User: The target is a DUF3269 domain-containing protein from Staphylococcus, possibly just one domain of it: MNEEINHYYLFTSESERVFRVTELGDGEFYVENLAGQHYWNVDSKMMTPNALNKFKSNHNLYLEEELNSQATIFDL

The starting binder is an antibody Fv: VH: QITLKESGPTLVKPTQTLTLTCTFSGFSLSSGIVLISWIRQPPGKALEWLALIISEHSSFNNPSLKSRLTVTKDTSKNQVVLTMTNMDPVDTATYYCARRLRGPRLPYWGQGTLVTVSS VL: DIQMTQSPSSLSTSVGDRVTITCRASQGISNKLAWYQQKPGKAPKLLIYEASNLQSGVASRFSGSGSGTDFTFTISSLQPEDVATYFCQQSTYGTSTFGQGTKLEIK

Co-folded model of the target and the binder:
Amino acid sequence: MNEEINHYYLFTSESERVFRVTELGDGEFYVENLAGQHYWNVDSKMMTPNALNKFKSNHNLYLEEELNSQATIFDL
Amino acid sequence: QITLKESGPTLVKPTQTLTLTCTFSGFSLSSGIVLISWIRQPPGKALEWLALIISEHSSFNNPSLKSRLTVTKDTSKNQVVLTMTNMDPVDTATYYCARRLRGPRLPYWGQGTLVTVSS
Amino acid sequence: DIQMTQSPSSLSTSVGDRVTITCRASQGISNKLAWYQQKPGKAPKLLIYEASNLQSGVASRFSGSGSGTDFTFTISSLQPEDVATYFCQQSTYGTSTFGQGTKLEIK
């Protein structure tokens, strides 16, 4: 039915798009560095859900909708 | 109708670099994320996975082949290219490209191309 | 890193017989196992994915079961056109490993 591979992006708090996350299925995520040497020696690699969540938290990375929600809160 | 076709040299001398091209029809590499694998099979032996191409500049290569493999995706030509350095007679095999789907699984394969490495 | 051990390496049996082939993974792979058929000179054909899901267009006499480390492939009633080599494939964290294959022949 829907067998296509899905992807999304991770952003810095300044809304810069820095990683692409490709969902391979079954808890496998390929995280690709789009910023080149903008972030540490973070080469493109496979991650588990836990590793991806820690990666987002440790590097202060956000989904696009997460940034939109934060912007709305601060603009009040 | 989805088809894949491998092309490149059929005879390579030891130490030379092999370059193989996989050309696609019936789908476009630009119409979303399309996952392509390279696989080889020595005559009469088991299949060996070589690489998974995920994006234009990103692939996950079989660690047992170290840095011998480079894979690139050319969306404008609807092609994927495999480069393998320092060929040896043990690398003689039929080389396949295949499209990977979720599951995961490989429902679409090229016909394969035999590459012989000999002096 | 994950080794796939397939048995038997060859099998000779009669039309109509039930055929069973097994694969064992050196580590747990959940259900991330596929089964393929390959005839001489041809590319592999996918039969089963996710251990037990029949690929579209594949005959219902083929089936698969198992999870974790131990997996079984079954042909319920062997047909003449089923003479081929059969092998499993695991795919986890972007890598793949194939079993060494089972050559199936008719007596």
């Amino acid at each position: 039915m829907n067998e296509e591979i899905n992807h999304y992006y991770l952003f810095t708090s300044e809304s810069e798009r820095v990683f692409r996350v490709t969902e391979l299925g079954d808890g496998e995520f390929y995280v690709e560095n789009l910023a080149g040497q903008h972030y540490w020696n973070v080469d493109s690699k496979m991650m588990t859900p836990n590793a991806l969540n820690k990666f987002k938290s440790n590097h202060n990375l956000y989904l696009e909708e997460e940034l939109n929600s934060q912007a709305t809160i601060f603009d009040l | 109708q989805i088809t894949l076709k491998e092309s490149g040299p059929t005879l390579v001398k030891p130490t030379q670099t092999l370059t193989l091209t996989c050309t696609f029809s019936g789908f476009s590499l630009s119409s979303g994320i399309v996952l392509i694998s390279w696989i080889r099979q020595p005559p009469g032996k088991a299949l060996e996975w070589l690489a998974l191409i995920i994006s234009e500049h990103s692939s996950f290569n079989n660690p047992s082949l170290k840095s011998r493999l480079t894979v690139t995706k050319d969306t404008s030509k609807n092609q994927v290219v495999l480069t393998m350095t320092n060929m040896d007679p043990v690398d003689t095999a039929t080389y396949y490209c295949a499209r990977r789907l979720r599951g995961p699984r490989l429902p679409y394969w090229g016909q394969g191309t035999l590459v012989t490495v000999s002096s | 890193d994950i080794q796939m051990t397939q048995s038997p390496s060859s099998l000779s049996t009669s039309v109509g017989d039930r055929v069973t082939i097994t694969c064992r993974a050196s580590q747990g792979i959940s259900n991330k196992l596929a089964w393929y058929q390959q005839k001489p000179g041809k590319a592999p054909k996918l039969l089963i994915y996710e251990a037990s899901n029949l690929q579209s267009g594949v005959a219902s006499r083929f089936s698969g079961s198992g999870s974790g480390t131990d997996f079984t492939f079954t042909i319920s009633s062997l047909q003449p056109e089923d003479v081929a080599t059969y092998f499993c494939q695991q795919s986890t964290y972007g890598t793949s490993t194939f079993g060494q294959g089972t050559k199936l022949e008719i007596k």

What is the site like?

Reply: It spans target strand residues H7, R20, T22, L24, E28, Y30, E32 and M46, and loop residues N2, E3, E4, I5 and D26. Binder residues carry H: or L: for the heavy or light chain, numbered sequentially along each; target residues have no prefix. All structures and binding changes here are computed, not measured.

User: Categorise I to H at position H:54 with S to F at position H:58: affinity-enhancing, reducing or neutral?

Reply: Strongly affinity-reducing, by prediction. H:I54 rests against T22 and Y30, while H:S58 hydrogen-bonds to Y30 and touches E32. The variant cannot be placed reliably. Two new rings may crowd this surface, but neither can be blamed alone. The start remains the running best.

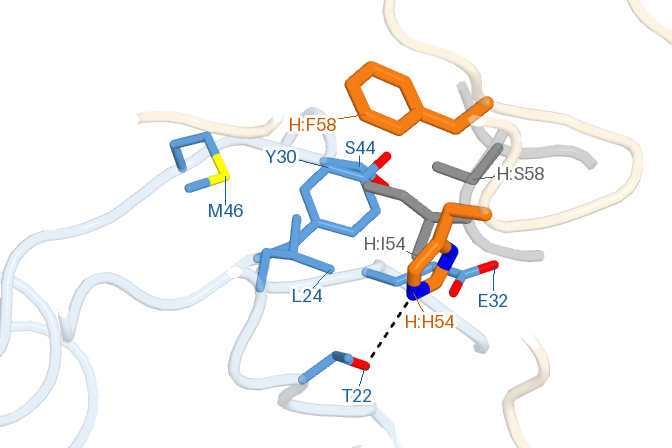
I to H at H:54 and S to F at H:58 near target T22, Y30 and E32, with old side chains gray, new ones orange and target residues blue. Throughout, dashed lines are the polar contacts of just the one model drawn; the discussion ignores those that don't recur across predictions.

User: Would I to L at position H:33 with Y to N at position L:93 be expected to raise or lower binding?

Reply: Raise it, the predictions say. H:L33 keeps the contact with I5 but loses H7, and L:N93 retains the backbone hydrogen bond to E28. Elsewhere, H:F60 meets Y30, H:R100 bonds to the L24 backbone and H:R102 pairs with E23, although H:S58 leaves E32. The benefit may come from a small resettling of the interface. Both substitutions carry forward, their separate effects unknown.

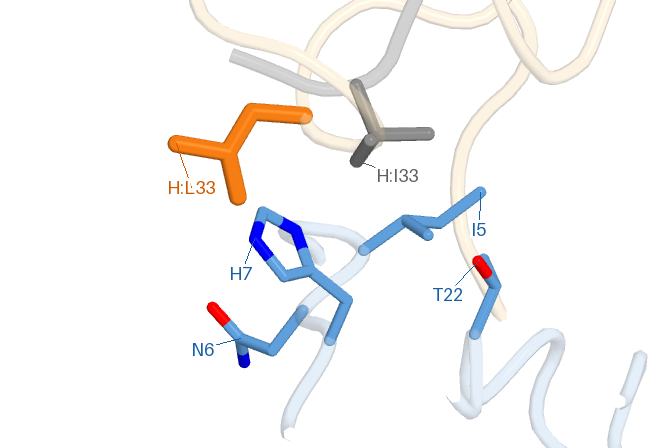
I to L at H:33, with target I5, H7 and T22.

User: Is the variant with N to K at position L:93 the better binder?

Reply: No, it is predicted worse. The backbone hydrogen bond to E28 survives, so the contacts do not explain the decline. Lysine gains no salt bridge despite the nearby acid, and L:N93 stays.

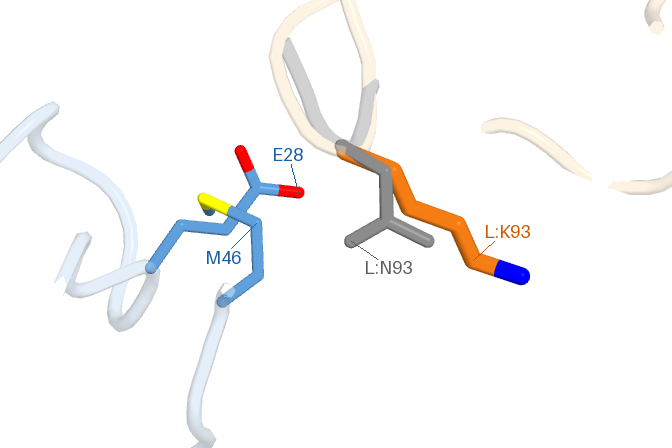
N to K at L:93, with target E28 and M46.

User: Would leaving G to D at position L:94 off the panel mean missing a better binder?

Reply: No, predicted binding declines sharply. L:G94 only grazes E28 and M46, and the aspartate variant has no dependable bound arrangement. There may be little room for a side chain, especially an acidic one beside E28. Glycine stays.

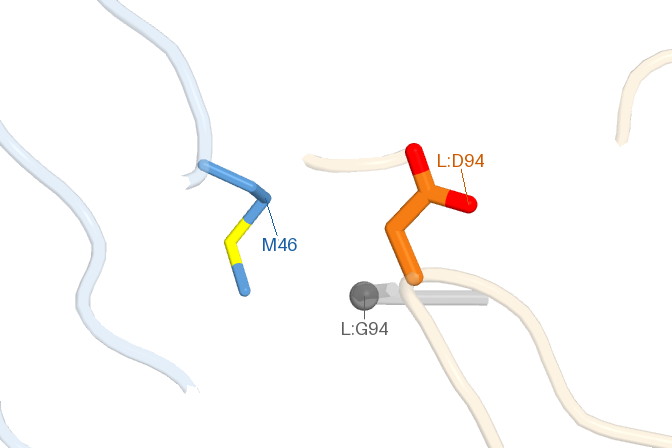
G to D at L:94, with target M46.

User: With K to R at position L:32, does the binder become less sticky toward the target?

Reply: No, it is predicted to become stickier. Both residues lie against D26 and E28, hydrogen-bond to the D26 backbone and form a salt bridge with E28. Arginine's broad, flat charged group may serve these partners with better geometry. Meanwhile, the hydrogen bond to the L24 backbone passes from H:R100 to the backbone of H:G103. L:R32 joins the running best.

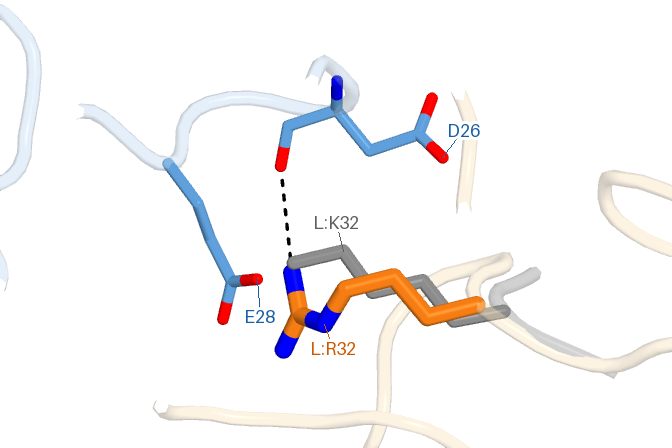
K to R at L:32, with target D26 and E28.

User: R to F at position H:100: good idea or bad idea for binding?

Reply: Good idea; computed affinity rises. Arginine only brushes I5 and L24, whereas phenylalanine packs against both, plausibly because a nonpolar ring suits these aliphatic side chains. H:I54 and H:F60 also reach L24, and H:L101 meets E4. The H:G103 hydrogen bond and the packing of L:R32 against D26 disappear, as does a close approach between the like charges of L:E50 and D26. H:F100 carries forward.

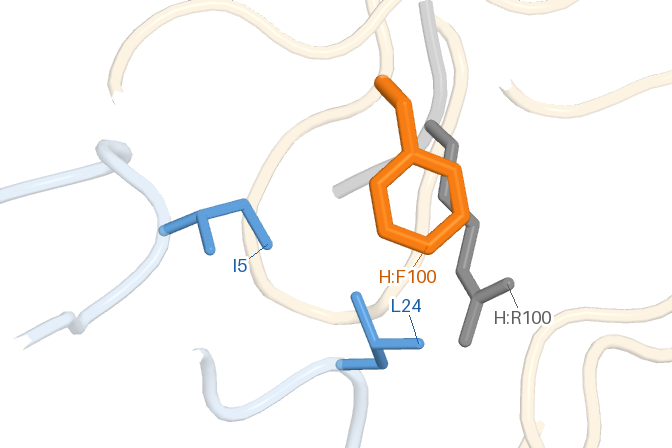
R to F at H:100, with target I5 and L24.

User: Categorise R to E at position L:32: affinity-enhancing, reducing or neutral?

Reply: Affinity-reducing, by a large predicted margin. The hydrogen bond to D26 and salt bridge to E28 vanish, leaving one negative charge facing another at E28. H:R102 also loses its hold on E3, though it pairs with E23. Together with the lysine result, this suggests the position needs a positive charge. L:R32 stays.

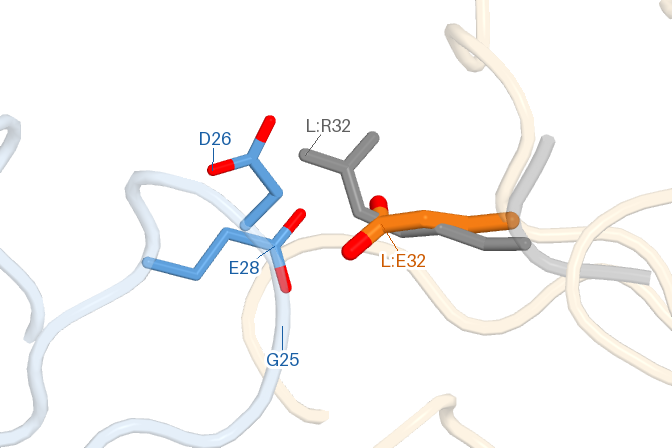
R to E at L:32, with target G25, D26 and E28.

User: Relative to the running best, would S to R at position H:31 raise or lower binding?

Reply: Neither; binding is expected to stay about the same. Neither side chain makes lasting contact with the target, so the added charge apparently finds no partner. The running best is unchanged.

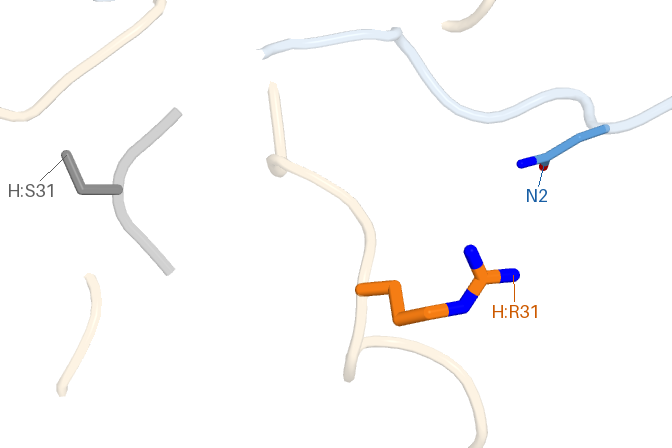
S to R at H:31 near target N2, with the old binder laid onto the new pose.

User: Is the variant with L to Y at position H:33 and N to I at position L:93 the better binder?

Reply: No, it is predicted far worse. H:L33 touches H7 in the running best, and tyrosine adds R20 and T22, including a hydrogen bond to T22. However, L:I93 gives up the backbone bond and packing with E28, merely skimming L24 and M46. Packing of L:R32 against E28 and H:R102 against E3 goes too. Disruption around E28 may outweigh the new contacts, but this step does not separate the substitutions. Neither is kept.

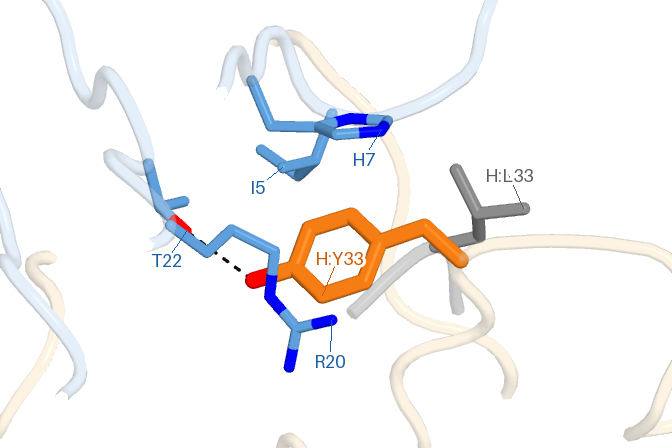
L to Y at H:33, with target H7, R20 and T22.

User: Would leaving out L to F at position H:33 with I to R at position H:54 mean missing a better binder?

Reply: No, modelled binding falls steeply. H:L33 sits against H7 and H:I54 against L24 and Y30, while the variant has no trustworthy placement. Extra bulk, or a charge on that largely nonpolar patch, could be responsible. Both substitutions are set aside.

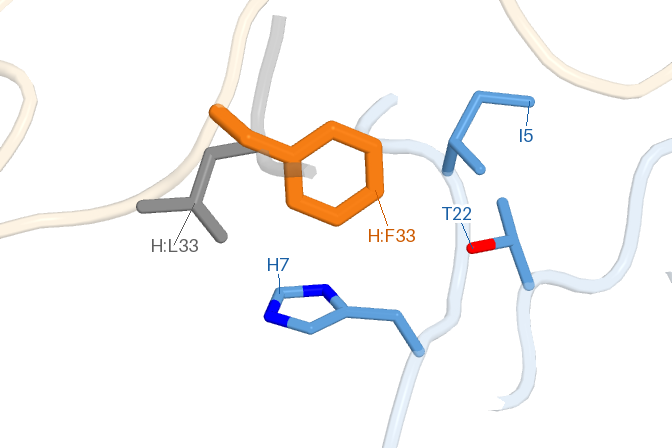
L to F at H:33 near target I5, H7 and T22, with the variant laid onto the earlier design's pose.

User: With I to V at position H:54, does the binder become less sticky?

Reply: No, it is predicted about equally sticky. Valine keeps Y30 and trades L24 for T22, while H:L33 gains contact with R20. A slightly smaller branched, nonpolar side chain seems to do the same job. The running best retains H:I54.

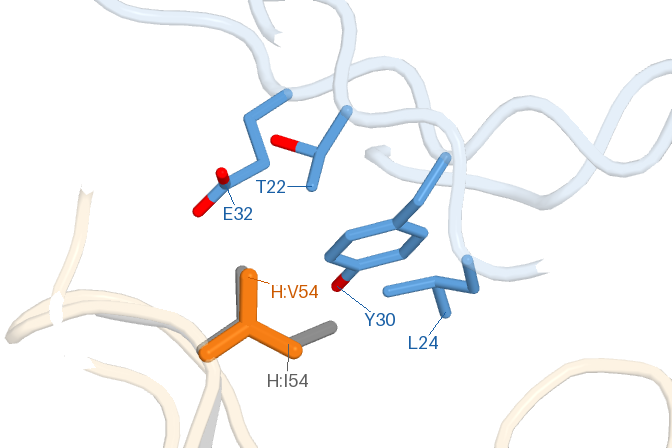
I to V at H:54, with target T22, L24 and Y30.

User: R to L at position H:102: good idea or bad idea?

Reply: Bad idea; predicted binding drops a long way. Leucine preserves the backbone hydrogen bond and packing with E3, and adds I5 and L24. Yet packing is lost between H:F60 and L24, H:L101 and E4, and L:N93 and E28. Removing a positive charge beside the acidic loop may also cost more than the local packing repays. H:R102 stays.

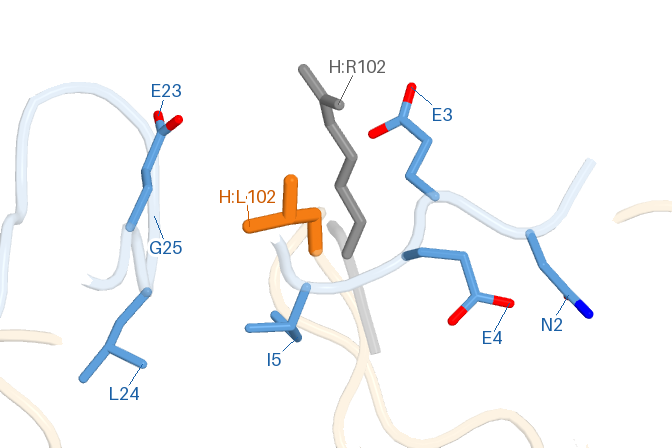
R to L at H:102, with target E3, E4, I5 and L24.

User: Categorise G to Q at position H:32: affinity-enhancing, reducing or neutral?

Reply: Affinity-neutral, as modelled. Neither residue engages the target consistently, and H:L101 loses its contact with E4 at no evident cost. The running best keeps glycine.

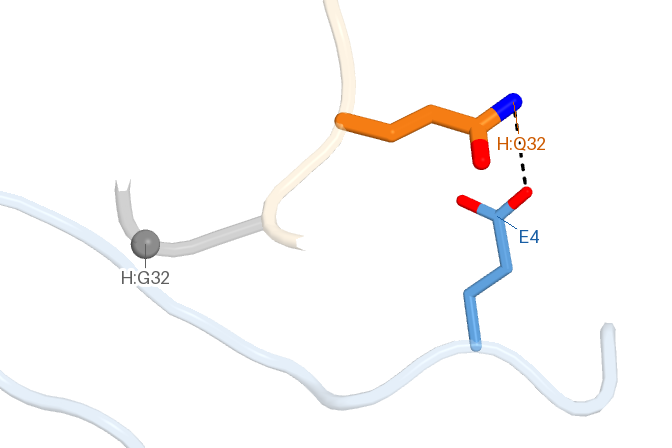
G to Q at H:32 near target E4, with the old binder laid onto the new pose.

User: Would P to V at position H:104 with Y to R at position H:108 raise or lower binding?

Reply: Lower it greatly, according to the prediction. H:P104 lightly touches L24, and valine only skims L24 and G25. H:R108 loses the tyrosine's faint contact with E3. Beyond these positions, H:I54 and H:F60 come away from L24, and H:L101 from E4. The original residues may help shape the heavy chain's third binding loop, though their roles cannot be separated here. Both stay.

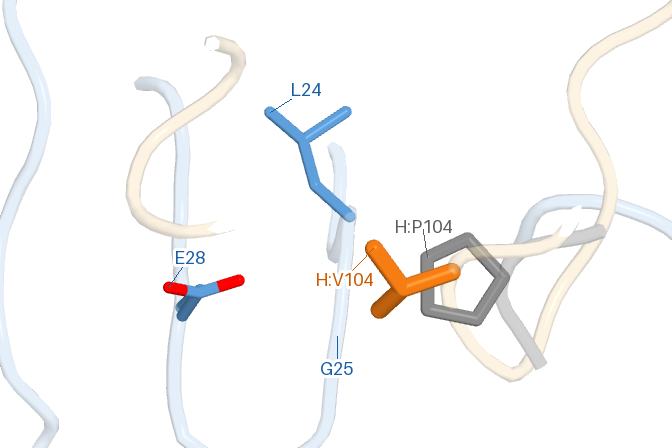
P to V at H:104, with target L24, G25 and E28.

User: Is the variant with S to I at position H:31 the better binder?

Reply: No, it is predicted comparable. Like serine and arginine, isoleucine forms no persistent target contact, which suggests this position lies outside the working interface. H:S31 stays.

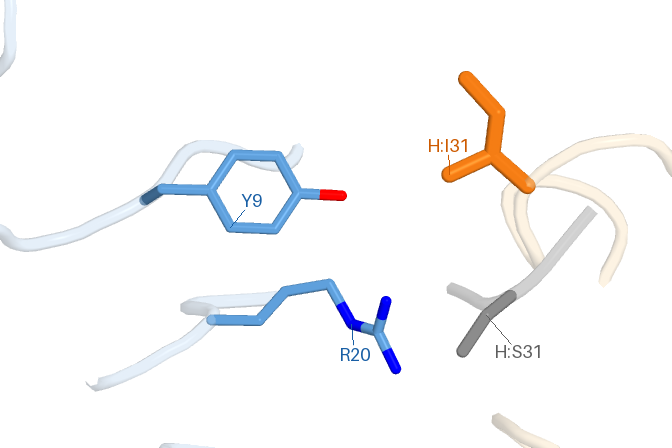
S to I at H:31, with target Y9 and R20.

User: Would leaving out L to K at position H:101 with P to M at position H:104 mean missing a better binder?

Reply: No, it is expected to bind about the same. Leucine packs against E3 and E4; lysine keeps the E3 packing and forms salt bridges with both. Methionine settles on G25, where proline only grazes L24, and H:Y108 gains packing and a hydrogen bond with E3. However, H:R105 trades its E3 salt bridge for simple packing, and L:N93 loses packing with E28. Gains and losses appear to cancel, so the running best stands.

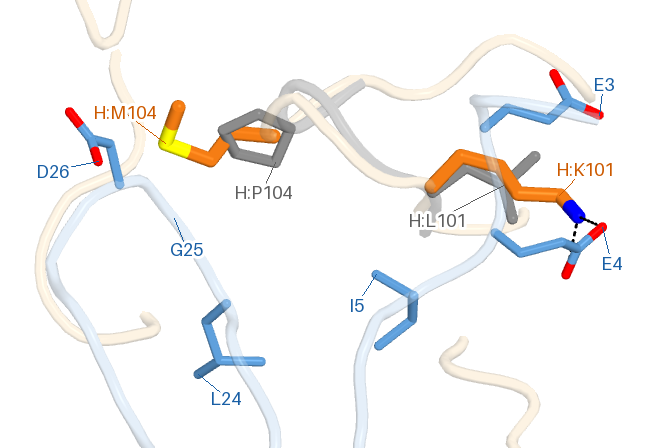
L to K at H:101 and P to M at H:104, with target E3, E4, L24 and G25.

User: Which design is best overall?

Reply: The one combining I to L at H:33, R to F at H:100, K to R at L:32 and Y to N at L:93: VH: QITLKESGPTLVKPTQTLTLTCTFSGFSLSSGLVLISWIRQPPGKALEWLALIISEHSSFNNPSLKSRLTVTKDTSKNQVVLTMTNMDPVDTATYYCARFLRGPRLPYWGQGTLVTVSS VL: DIQMTQSPSSLSTSVGDRVTITCRASQGISNRLAWYQQKPGKAPKLLIYEASNLQSGVASRFSGSGSGTDFTFTISSLQPEDVATYFCQQSTNGTSTFGQGTKLEIK

It is predicted to bind far better than the start, with moderate confidence in the modelled interface.

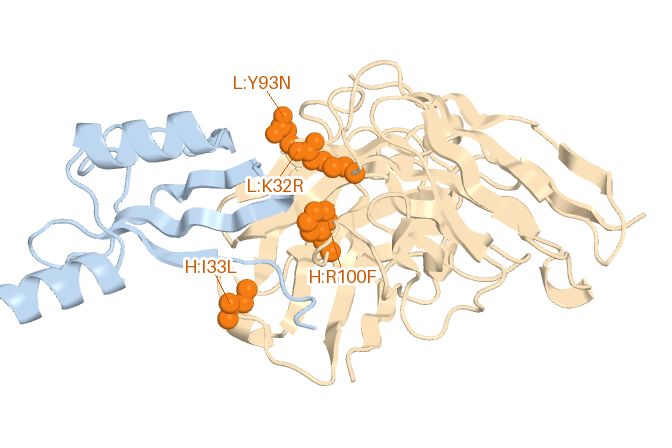
The whole final complex, with the target pale blue, the binder pale orange and side chains that differ from the start as orange spheres.

User: What does this target want from a binder?

Reply: The predictions favor a nonpolar centre flanked by positive charges. Phenylalanine at H:100 covers I5 and L24, supported by H:L35 on I5, H:L52 on L24 and H:F60 across L24, Y30 and M46. Isoleucine or valine suits H:54, beside the small hydrogen-bonding residues H:S55 and H:S58, which meet E32 and Y30 respectively.

On one acidic flank, they favor arginine at L:32 for D26 and E28, with asparagine at L:93 and glycine at L:94. On the other, H:R99 pairs with E4, while H:R102 and H:R105 engage E3. Leucine at H:33 lies against H7, though its benefit appears only alongside L:N93.

They disfavor acids at L:32 or L:94, lysine at L:93 and leucine at H:102. Larger residues at H:33, H:54 and H:58 deserve caution, as do isoleucine at L:93, valine at H:104 and arginine at H:108, although that evidence comes from paired substitutions. The changes at H:31 and H:32 make little predicted difference. Above all, avoid adding contacts at one position at the expense of those already made around L24 and the acidic flanks.